The target is a YffH/AdpP family nudix-type nucleoside diphosphatase, and the binder is a nanobody of 126 residues.

Target sequence: MDFEEKTIKRQKIYKGNITEYEVFTVELPNGQEASREIVWHGDAAGVLAFKDDKLICVKQYRKPIERLSIELPCGLIEEGETADQAALRELEEETGYRALDLNYVTEFYNSPGFTNEKLYLYESEDLTQVEEPLDQDPDEFIEVVKLSYDQAWDLVDQGLINDSKTIFALYYWQLKLAKGD

Starting design: QVQLVESGGGLVQAGGSLRLSCAASGRTFNIMLYGWFRQAPGKEREIVGAIYNAGGDTYYADSVRGRVTISRDYAQNTVYLQMNSLKPEDTAVYYCAAVKRIRVDGRYAPENFSYWGQGTQVTVSS

The predicted pose of the binder on its target:
């Protein structure tokens, strides 16, 4: 049994610039109907960017949690762009660092219970700081922070690093150090 | 760590079609790109196309655009190069290649690829 939930009907509730909210009526495998509340979202790409044995992060306000958050640089993949191109662009836009190398780390769905957003993560260990950085979006207010391994884990303890992609990155970093990378 | 084995080469008439296969084995999880390259006699090795491991996006060189398709079978861990409307100029040894960490400048250049297959000969008769 593939557990497929066949669409009976769908209703658009709101279409914004970043998300679209719909409510589906579906047929369950047992033939009964259920409601599914879905937020459609574009995919995103982010970078574990290392300079001088420090992780380059960004500090910004996150309206859904109503607090400051320290996170990997990350943003939406634009039309015509590959995920790695988006990761490179977002890194430069948000931090002023340009990556000279790149490798794939992982990809995952952030919250598949209600949204289809997929996140691609890459790593760079060879960065240059650009003299003429790309402009930030006019509604973005971002501070660059460079974190040693211990500083990053202190921020986890303080609740300033508390998003899934950045927590994943710190465990990935821990594994690298344990293997002598 | 990563081994690549090409197959499917051979002799084909101009206008014909051929599918090359590249079986990948070893630690392939974090490959960034698979590439197909070719080298004609007396010429330098050149990119034919590439496929990204994440997302499956493809790149094709101008000389072959519209005539080739690169695809992947994730279950068999195999990369394919489908070539159509073959010309005598397509005669070359074809190589499968892979890279885990790219240089952003010149990402499709042969020197950016770390793992190479042995090559398979494609000969297109007129």
């Amino acid at each position: 049994m593939d557990f497929e939930e066949k669409t009976i009907k769908r209703q658009k509730i709101y279409k914004g610039n970043i998300t679209e909210y719909e409510v589906f009526t579906v047929e369950l495998p047992n033939g009964q109907e259920a409601s599914r509340e879905i937020v459609w979202h574009g995919d995103a790409a982010g970078v574990l960017a290392f300079k001088d044995d420090k992780l380059i992060c960004v500090k910004q306000y996150r309206k859904p949690i109503e607090r400051l958050s320290i996170e990997l640089p990350c943003g939406l993949i634009e039309e015509g762009e590959t995920a790695d191109q988006a990761a490179l662009r977002e890194l430069e836009e948000e931090t002023g660092y340009r990556a000279l190398d790149l490798n794939y780390v992982t990809e995952f769905y952030n919250s598949p219970g209600f949204t289809n957003e997929k996140l691609y993560l890459y790593e760079s260990e060879d960065l240059t700081q650009v003299e003429e950085p790309l402009d930030q979006d006019p509604d973005e207010f971002i501070e660059v922070v460079k974190l040693s391994y211990d500083q990053a884990w202190d921020l986890v303890d303080q609740g300033l690093i508390n998003d899934s992609k950045t927590i994943f990155a710190l465990y990935y970093w821990q594994l690298k150090l344990a293997k002598g990378d | 760590q990563v081994q690549l084995v090409e197959s499917g080469g051979g002799l084909v008439q101009a206008g014909g079609s051929l599918r090359l296969s590249c079986a990948a084995s070893g630690r392939t999880f974090n490959i960034m790109l698979y590439g197909w390259f070719r080298q004609a006699p007396g010429k330098e090795r050149e990119i034919v196309g590439a496929i990204y491991n994440a997302g499956g996006d493809t790149y094709y060189a101008d000389s072959v655009r519209g005539r080739v398709t690169i695809s992947r079978d994730y279950a068999q861990n195999t990369v394919y190069l489908q070539m159509n409307s073959l010309k005598p100029e397509d005669t070359a040894v074809y190589y499968c290649a892979a890279v885990k960490r790219i240089r952003v400048d010149g990402r499709y250049a042969p020197e950016n690829f770390s793992y190479w297959g042995q090559g398979t000969q494609v000969t297109v008769s007129s």

Every structure and every effect on binding described here comes from computation, and none has been measured. Residues are numbered sequentially along each chain, without an antibody numbering scheme.

The starting design lays CDR3 along a target strand and its adjoining loop. Binder I102 and V104 form backbone hydrogen bonds with target L102 and L100, respectively. Around them, binder R101 makes salt bridges with target D101 and E125, binder R103 with target D126, and binder R107 with target D84, on a helix. CDR1's M32 nestles among target D84, L102, N103, Y104 and Y122, while CDR2 meets target T82, D84, Y104 and Y120. Each candidate adds edits to the incumbent, the best design so far.

If we introduce V104A + R107K, should we expect the binder to improve? No, expect a large decline. The candidate cannot be placed reliably on the target. Alanine offers less surface than valine to target L88, L100 and D101, and lysine may not reproduce arginine's salt bridge to target D84. Either could be responsible, and the starting design stays.

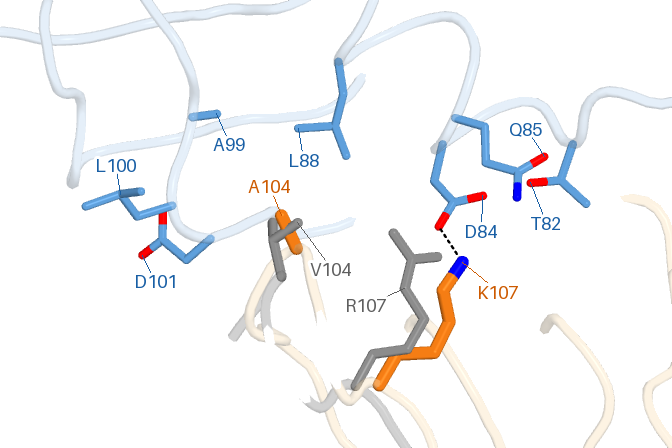
V104A + R107K near target D84, L88, L100 and D101, with old side chains gray, new ones orange and target residues blue. Dashes in these pictures mark polar contacts in a single prediction; the text counts only contacts that most of the models share.

Is the G55R + R101T candidate predicted to bind less well than the incumbent? No, it is predicted to bind better. In CDR2, glycine only grazed target Y120, whereas arginine's long side chain lies against both I77 and Y120. Binder T101 still touches target D101 and N103 but gives up arginine's salt bridges and hydrogen bond, and binder A54 leaves target Y104. The new contact at 55 plausibly outweighs these losses. Both edits carry forward.

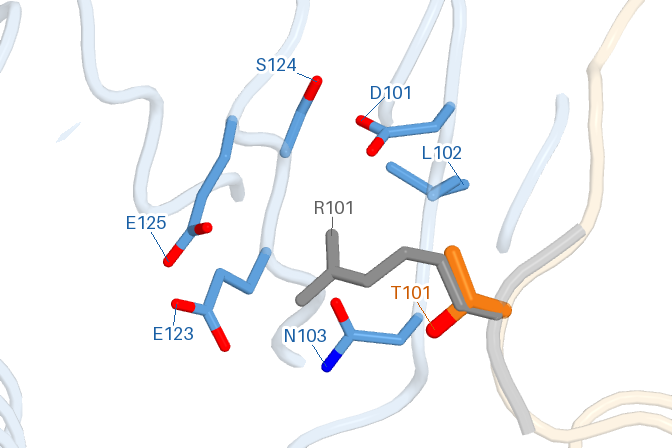
R101T beside target D101, N103 and E125.

Where does M32W + V104M belong: stronger binder, weaker binder or no change? Much weaker, by prediction. No dependable complex emerges. Binder M32 was surrounded by target side chains, and V104 sat against target L88 and L100. Both replacements are larger, so crowding is a reasonable guess. The incumbent stays.

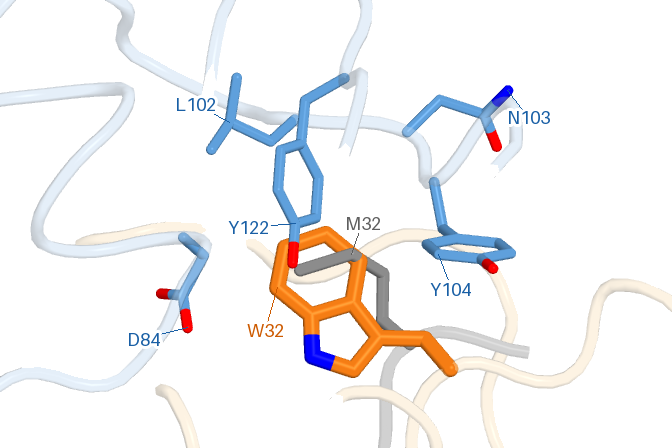
M32W among target D84, L102, Y104 and Y122.

Were the binder to carry N30L + D57N + I102L, how would it fare? Likely on par with the incumbent. Position 30 still brushes target Y104, and 57 still rests on target T82. The leucine at 102 keeps the backbone hydrogen bond to target L102, which needs no particular side chain, but no longer presses against that residue. Elsewhere, binder R55 gains a salt bridge to target D43 and T101 a hydrogen bond to target N103, while binder M32, Y52 and R103 lose some packing. These shifts may cancel, and the edits are dropped.

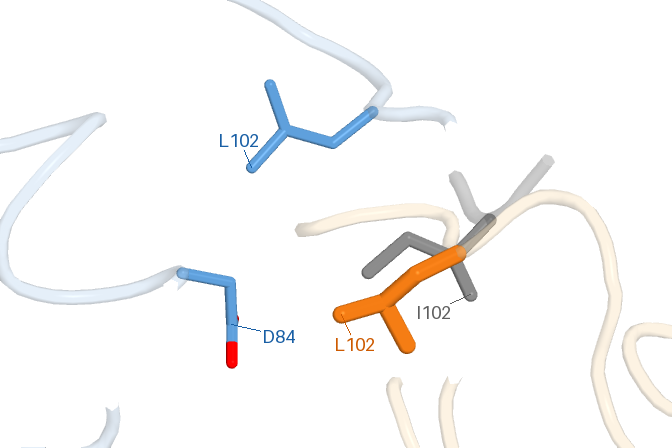
I102L beside target D84 and L102.

Should we expect Y52H + V104N to improve the binder? No, expect a decline. Histidine keeps tyrosine's contact with target T82 and trades packing against D84 for a hydrogen bond. Asparagine retains the backbone bond to target L100 and the contact with L88, and adds a hydrogen bond to the backbone of A99. However, it loses valine's packing against target L100 and D101, and binder I102 loses its packing against target L102. The new polar bonds apparently do not repay the lost close fit, so the incumbent stays.

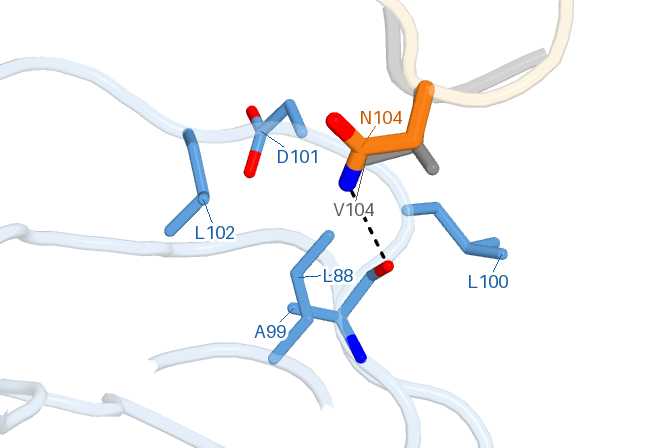
V104N near target L88, A99, L100 and D101.

Does R55G + R107P bind less well than the incumbent in the prediction? Yes, less well. Glycine gives up target I77 and Y120 and only skims T82, while proline cannot replace the salt bridge to target D84. Binder M32 and Y52 also slip away from target D84, and Y52 from T82, so the edits are discarded. Yet the complex survives without binder R107, hinting that V104A was the more disruptive partner of R107K earlier.

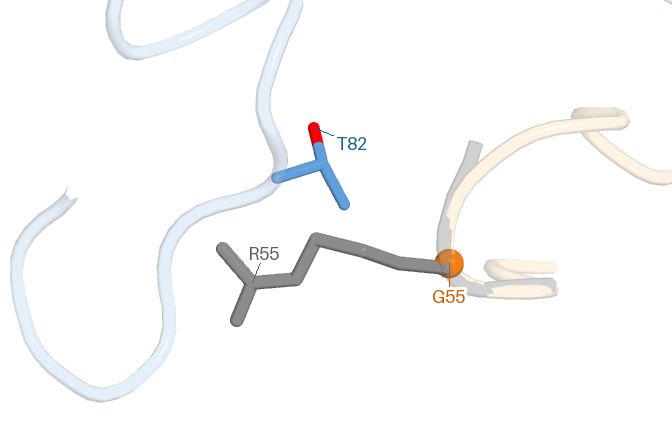
R55G near target T82, with the old binder laid onto the new pose.

Is Y52R + R103L a stronger binder, a weaker one or unchanged? It is predicted to be far weaker. Its position on the target becomes uncertain, leaving only the old contacts to reason from. Binder Y52 lay against target T82 and D84, and binder R103 against target L100 while pairing with D126. Leucine might serve the nonpolar role at 103, but it cannot make a salt bridge. Neither edit is kept.

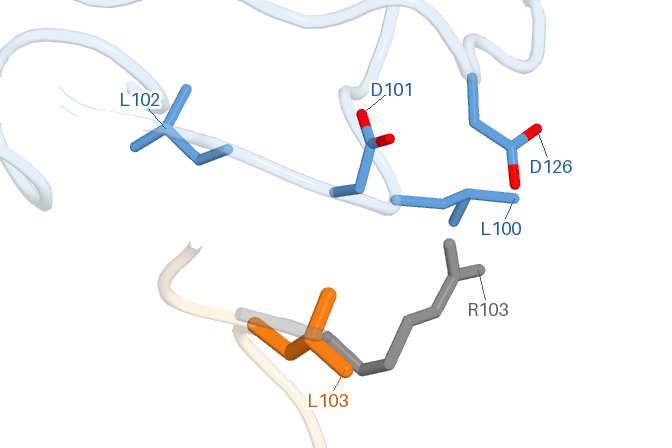
R103L near target L100 and D126, with the variant laid onto the earlier design's pose.

How would a candidate carrying N53G + R55Q + R103P fare? Likely far worse than the incumbent. Again no trustworthy arrangement appears. Binder N53 had only marginal contact with target Y104, but the replaced arginines engaged target I77, Y120, L100 and D126. Proline also restricts the backbone between two binder residues that hydrogen-bond to the target, which could disturb the pairing. The incumbent stays.

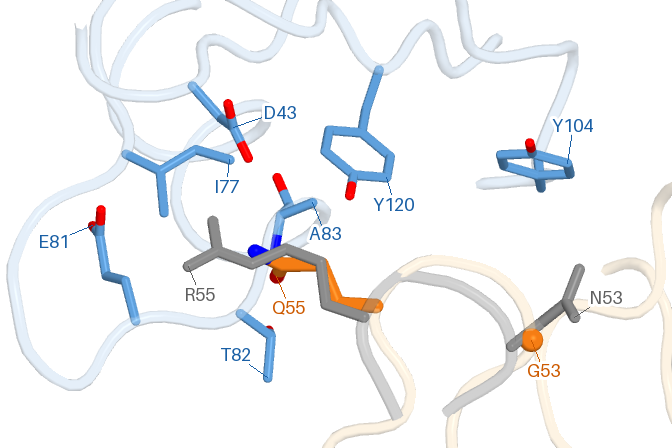
R55Q + N53G near target D43, I77, Y104 and Y120.

If we introduce M32R + A54M, should we expect an improvement? No, expect a steep decline. The modelled complex is unreliable. Arginine would bring a charge among target L102, Y104 and Y122, where methionine suits the largely nonpolar surroundings. Methionine at 54 may also need more room than alanine did beside target Y120. Both edits are set aside.

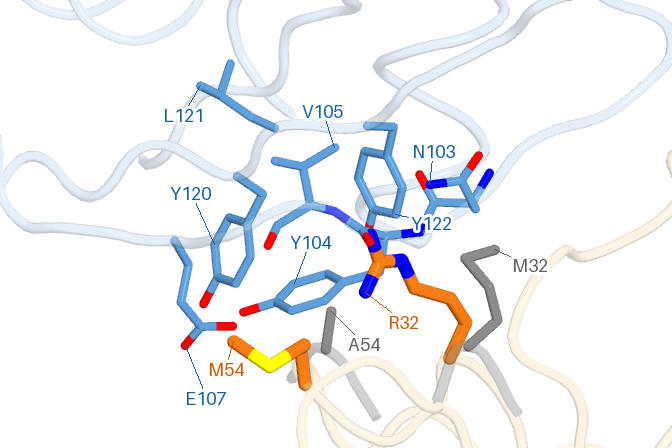
M32R + A54M near target Y104, Y120 and Y122, with the variant laid onto the earlier design's pose.

Is Y52R + N53R expected to bind less well than the incumbent? No, it is expected to bind better. Binder R52 preserves tyrosine's contacts with target T82 and D84 and adds a salt bridge to D84. Binder R53 turns a glancing contact with target Y104 into packing and a hydrogen bond, and binder R55 now pairs with target D43. Long, positive side chains seem to suit this mix of acids and aromatic rings, and both edits carry forward. Since Y52R is accommodated here, R103L becomes the likelier cause of their earlier joint decline.

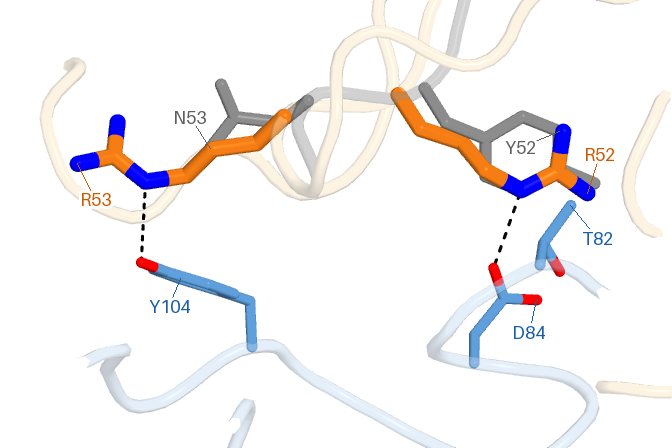
Y52R + N53R beside target T82, D84 and Y104.

Which bin takes K100L + V104F: stronger, weaker or no change? Much weaker, as computed. The binder has no convincing placement. Its K100 had only skirted target L102, N103 and Y104, whereas V104 fitted closely against target L88, L100 and D101. An aromatic ring may be too bulky there, although K100L could contribute. The incumbent stays.

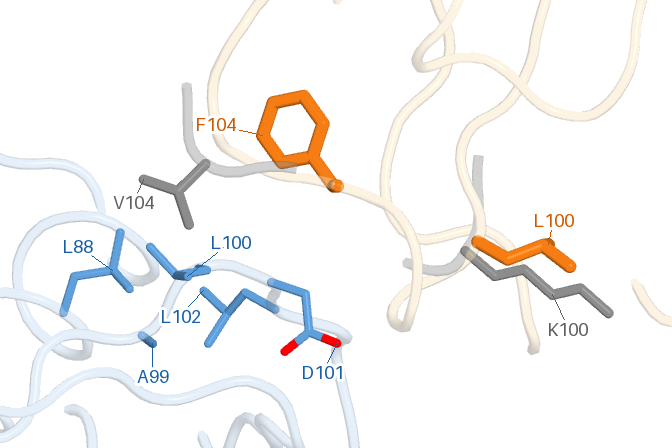
V104F + K100L near target L88, L100 and L102, with the variant laid onto the earlier design's pose.

Were the binder to carry A54V + R55M + T101V, how would it compare? Likely worse than the incumbent. Valine at 54 adds target Y104 to its contact with Y120. Methionine at 55 keeps target Y120 and reaches T82 and A83, but loses I77 and the salt bridge to D43. Binder V101 keeps target N103 but loses D101, and binder R53 loses its hydrogen bond to target Y104. Added nonpolar contact seems a poor exchange for these interactions, and the edits are dropped.

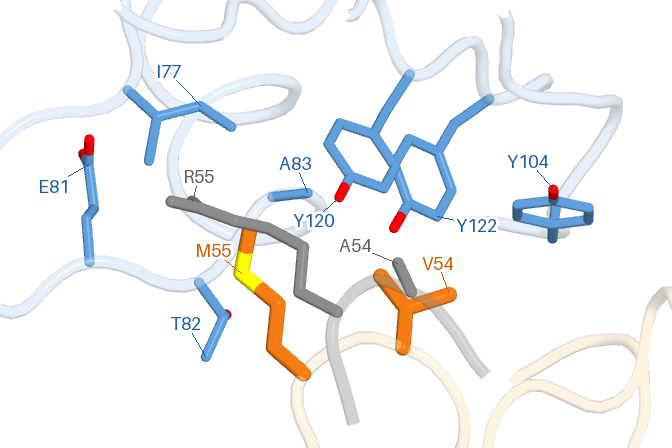
R55M + A54V near target I77, T82, A83, Y104 and Y120.

Should R103L + V104M be expected to improve the binder? No, expect a large decline. No credible complex forms in the prediction. The pair removes the charge facing target D126 and lengthens the side chain facing target L88 and L100. Each edit has appeared in another sharply weaker candidate, but neither has been tried alone. The incumbent stays.

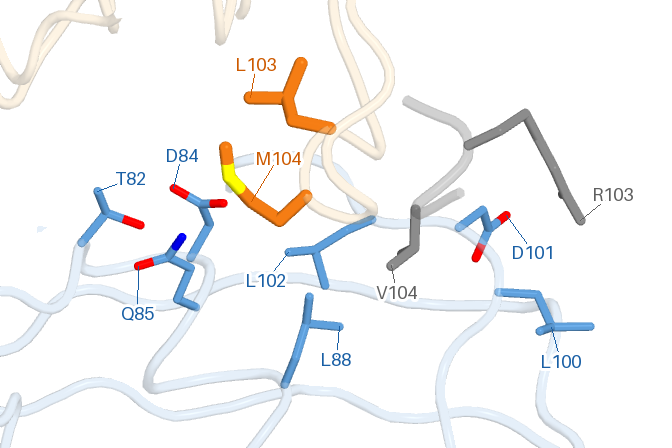
V104M + R103L near target L88, L100 and D101, with the variant laid onto the earlier design's pose.

Does M32P + R52Y + R55G bind less well than the incumbent, by prediction? Yes, far less well. Proline retains only target Y104 from methionine's broad contacts. Binder Y52 and G55 hardly reach target D84 and Y120, and the salt bridges from both positions vanish. In CDR3, binder R103 lets go of target L100 and D126, and I102 shifts its packing from target L102 to D84. New links from binder R53 to target E107 and from binder T101 to target N103 evidently fall short. None of the edits is kept.

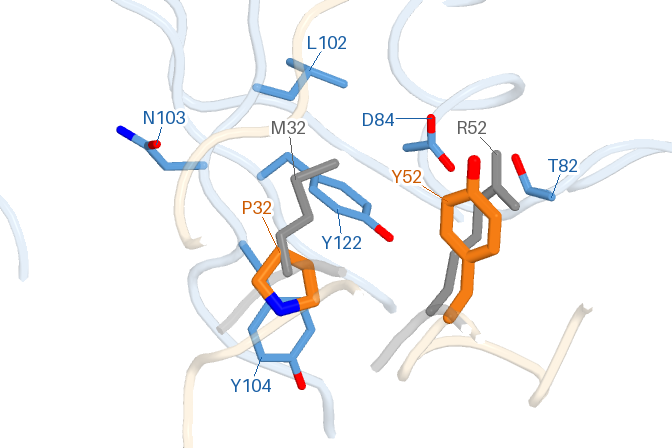
M32P + R52Y near target T82, D84, L102, Y104 and Y122.

How does F29W + T101R + G106S sort: stronger, weaker or no change? Stronger, in the prediction. Binder W29 only brushes target Y104, as phenylalanine did, and position 106 still has no lasting target contact. Restoring binder R101 recovers the salt bridges to target D101 and E125 and the hydrogen bond to N103. That is the most visible explanation, though the other edits could act indirectly, and it suggests that G55R drove the earlier gain despite R101T. All three edits carry forward.

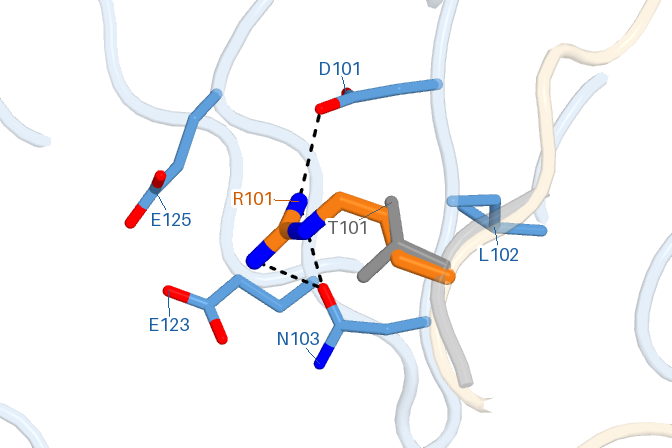
T101R beside target D101, N103 and E125.

This candidate is the best overall, with a confidently modelled interface and far better predicted binding than the start. It differs from the starting design by F29W + Y52R + N53R + G55R + G106S.

Final design: QVQLVESGGGLVQAGGSLRLSCAASGRTWNIMLYGWFRQAPGKEREIVGAIRRARGDTYYADSVRGRVTISRDYAQNTVYLQMNSLKPEDTAVYYCAAVKRIRVDSRYAPENFSYWGQGTQVTVSS

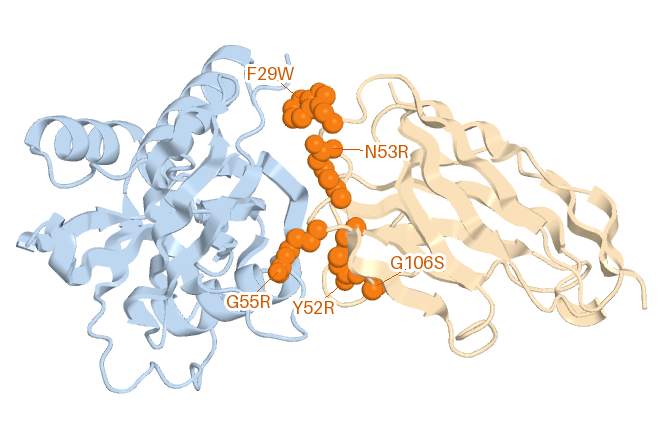
The whole final complex, with the target pale blue, the binder pale orange and the side chains that differ from the start as orange spheres.

The predictions favor a binder that pairs its CDR3 backbone with target L100 and L102, through positions 104 and 102, and surrounds that pairing with arginines. Binder R101 serves target D101 and E125, R103 serves D126, R52 and R107 serve D84, R53 serves Y104, and R55 serves D43, I77 and Y120. They also favor a compact, nonpolar valine at binder 104 against target L88 and L100, and a flexible, uncharged methionine at binder 32 among target L102, Y104 and Y122. Binder positions 30, 57 and 102 appear to tolerate some side-chain change. Although edits always came in groups, the pattern argues against replacing binder M32 or R103, making position 104 smaller, larger or polar, and removing the reach and charge of R55.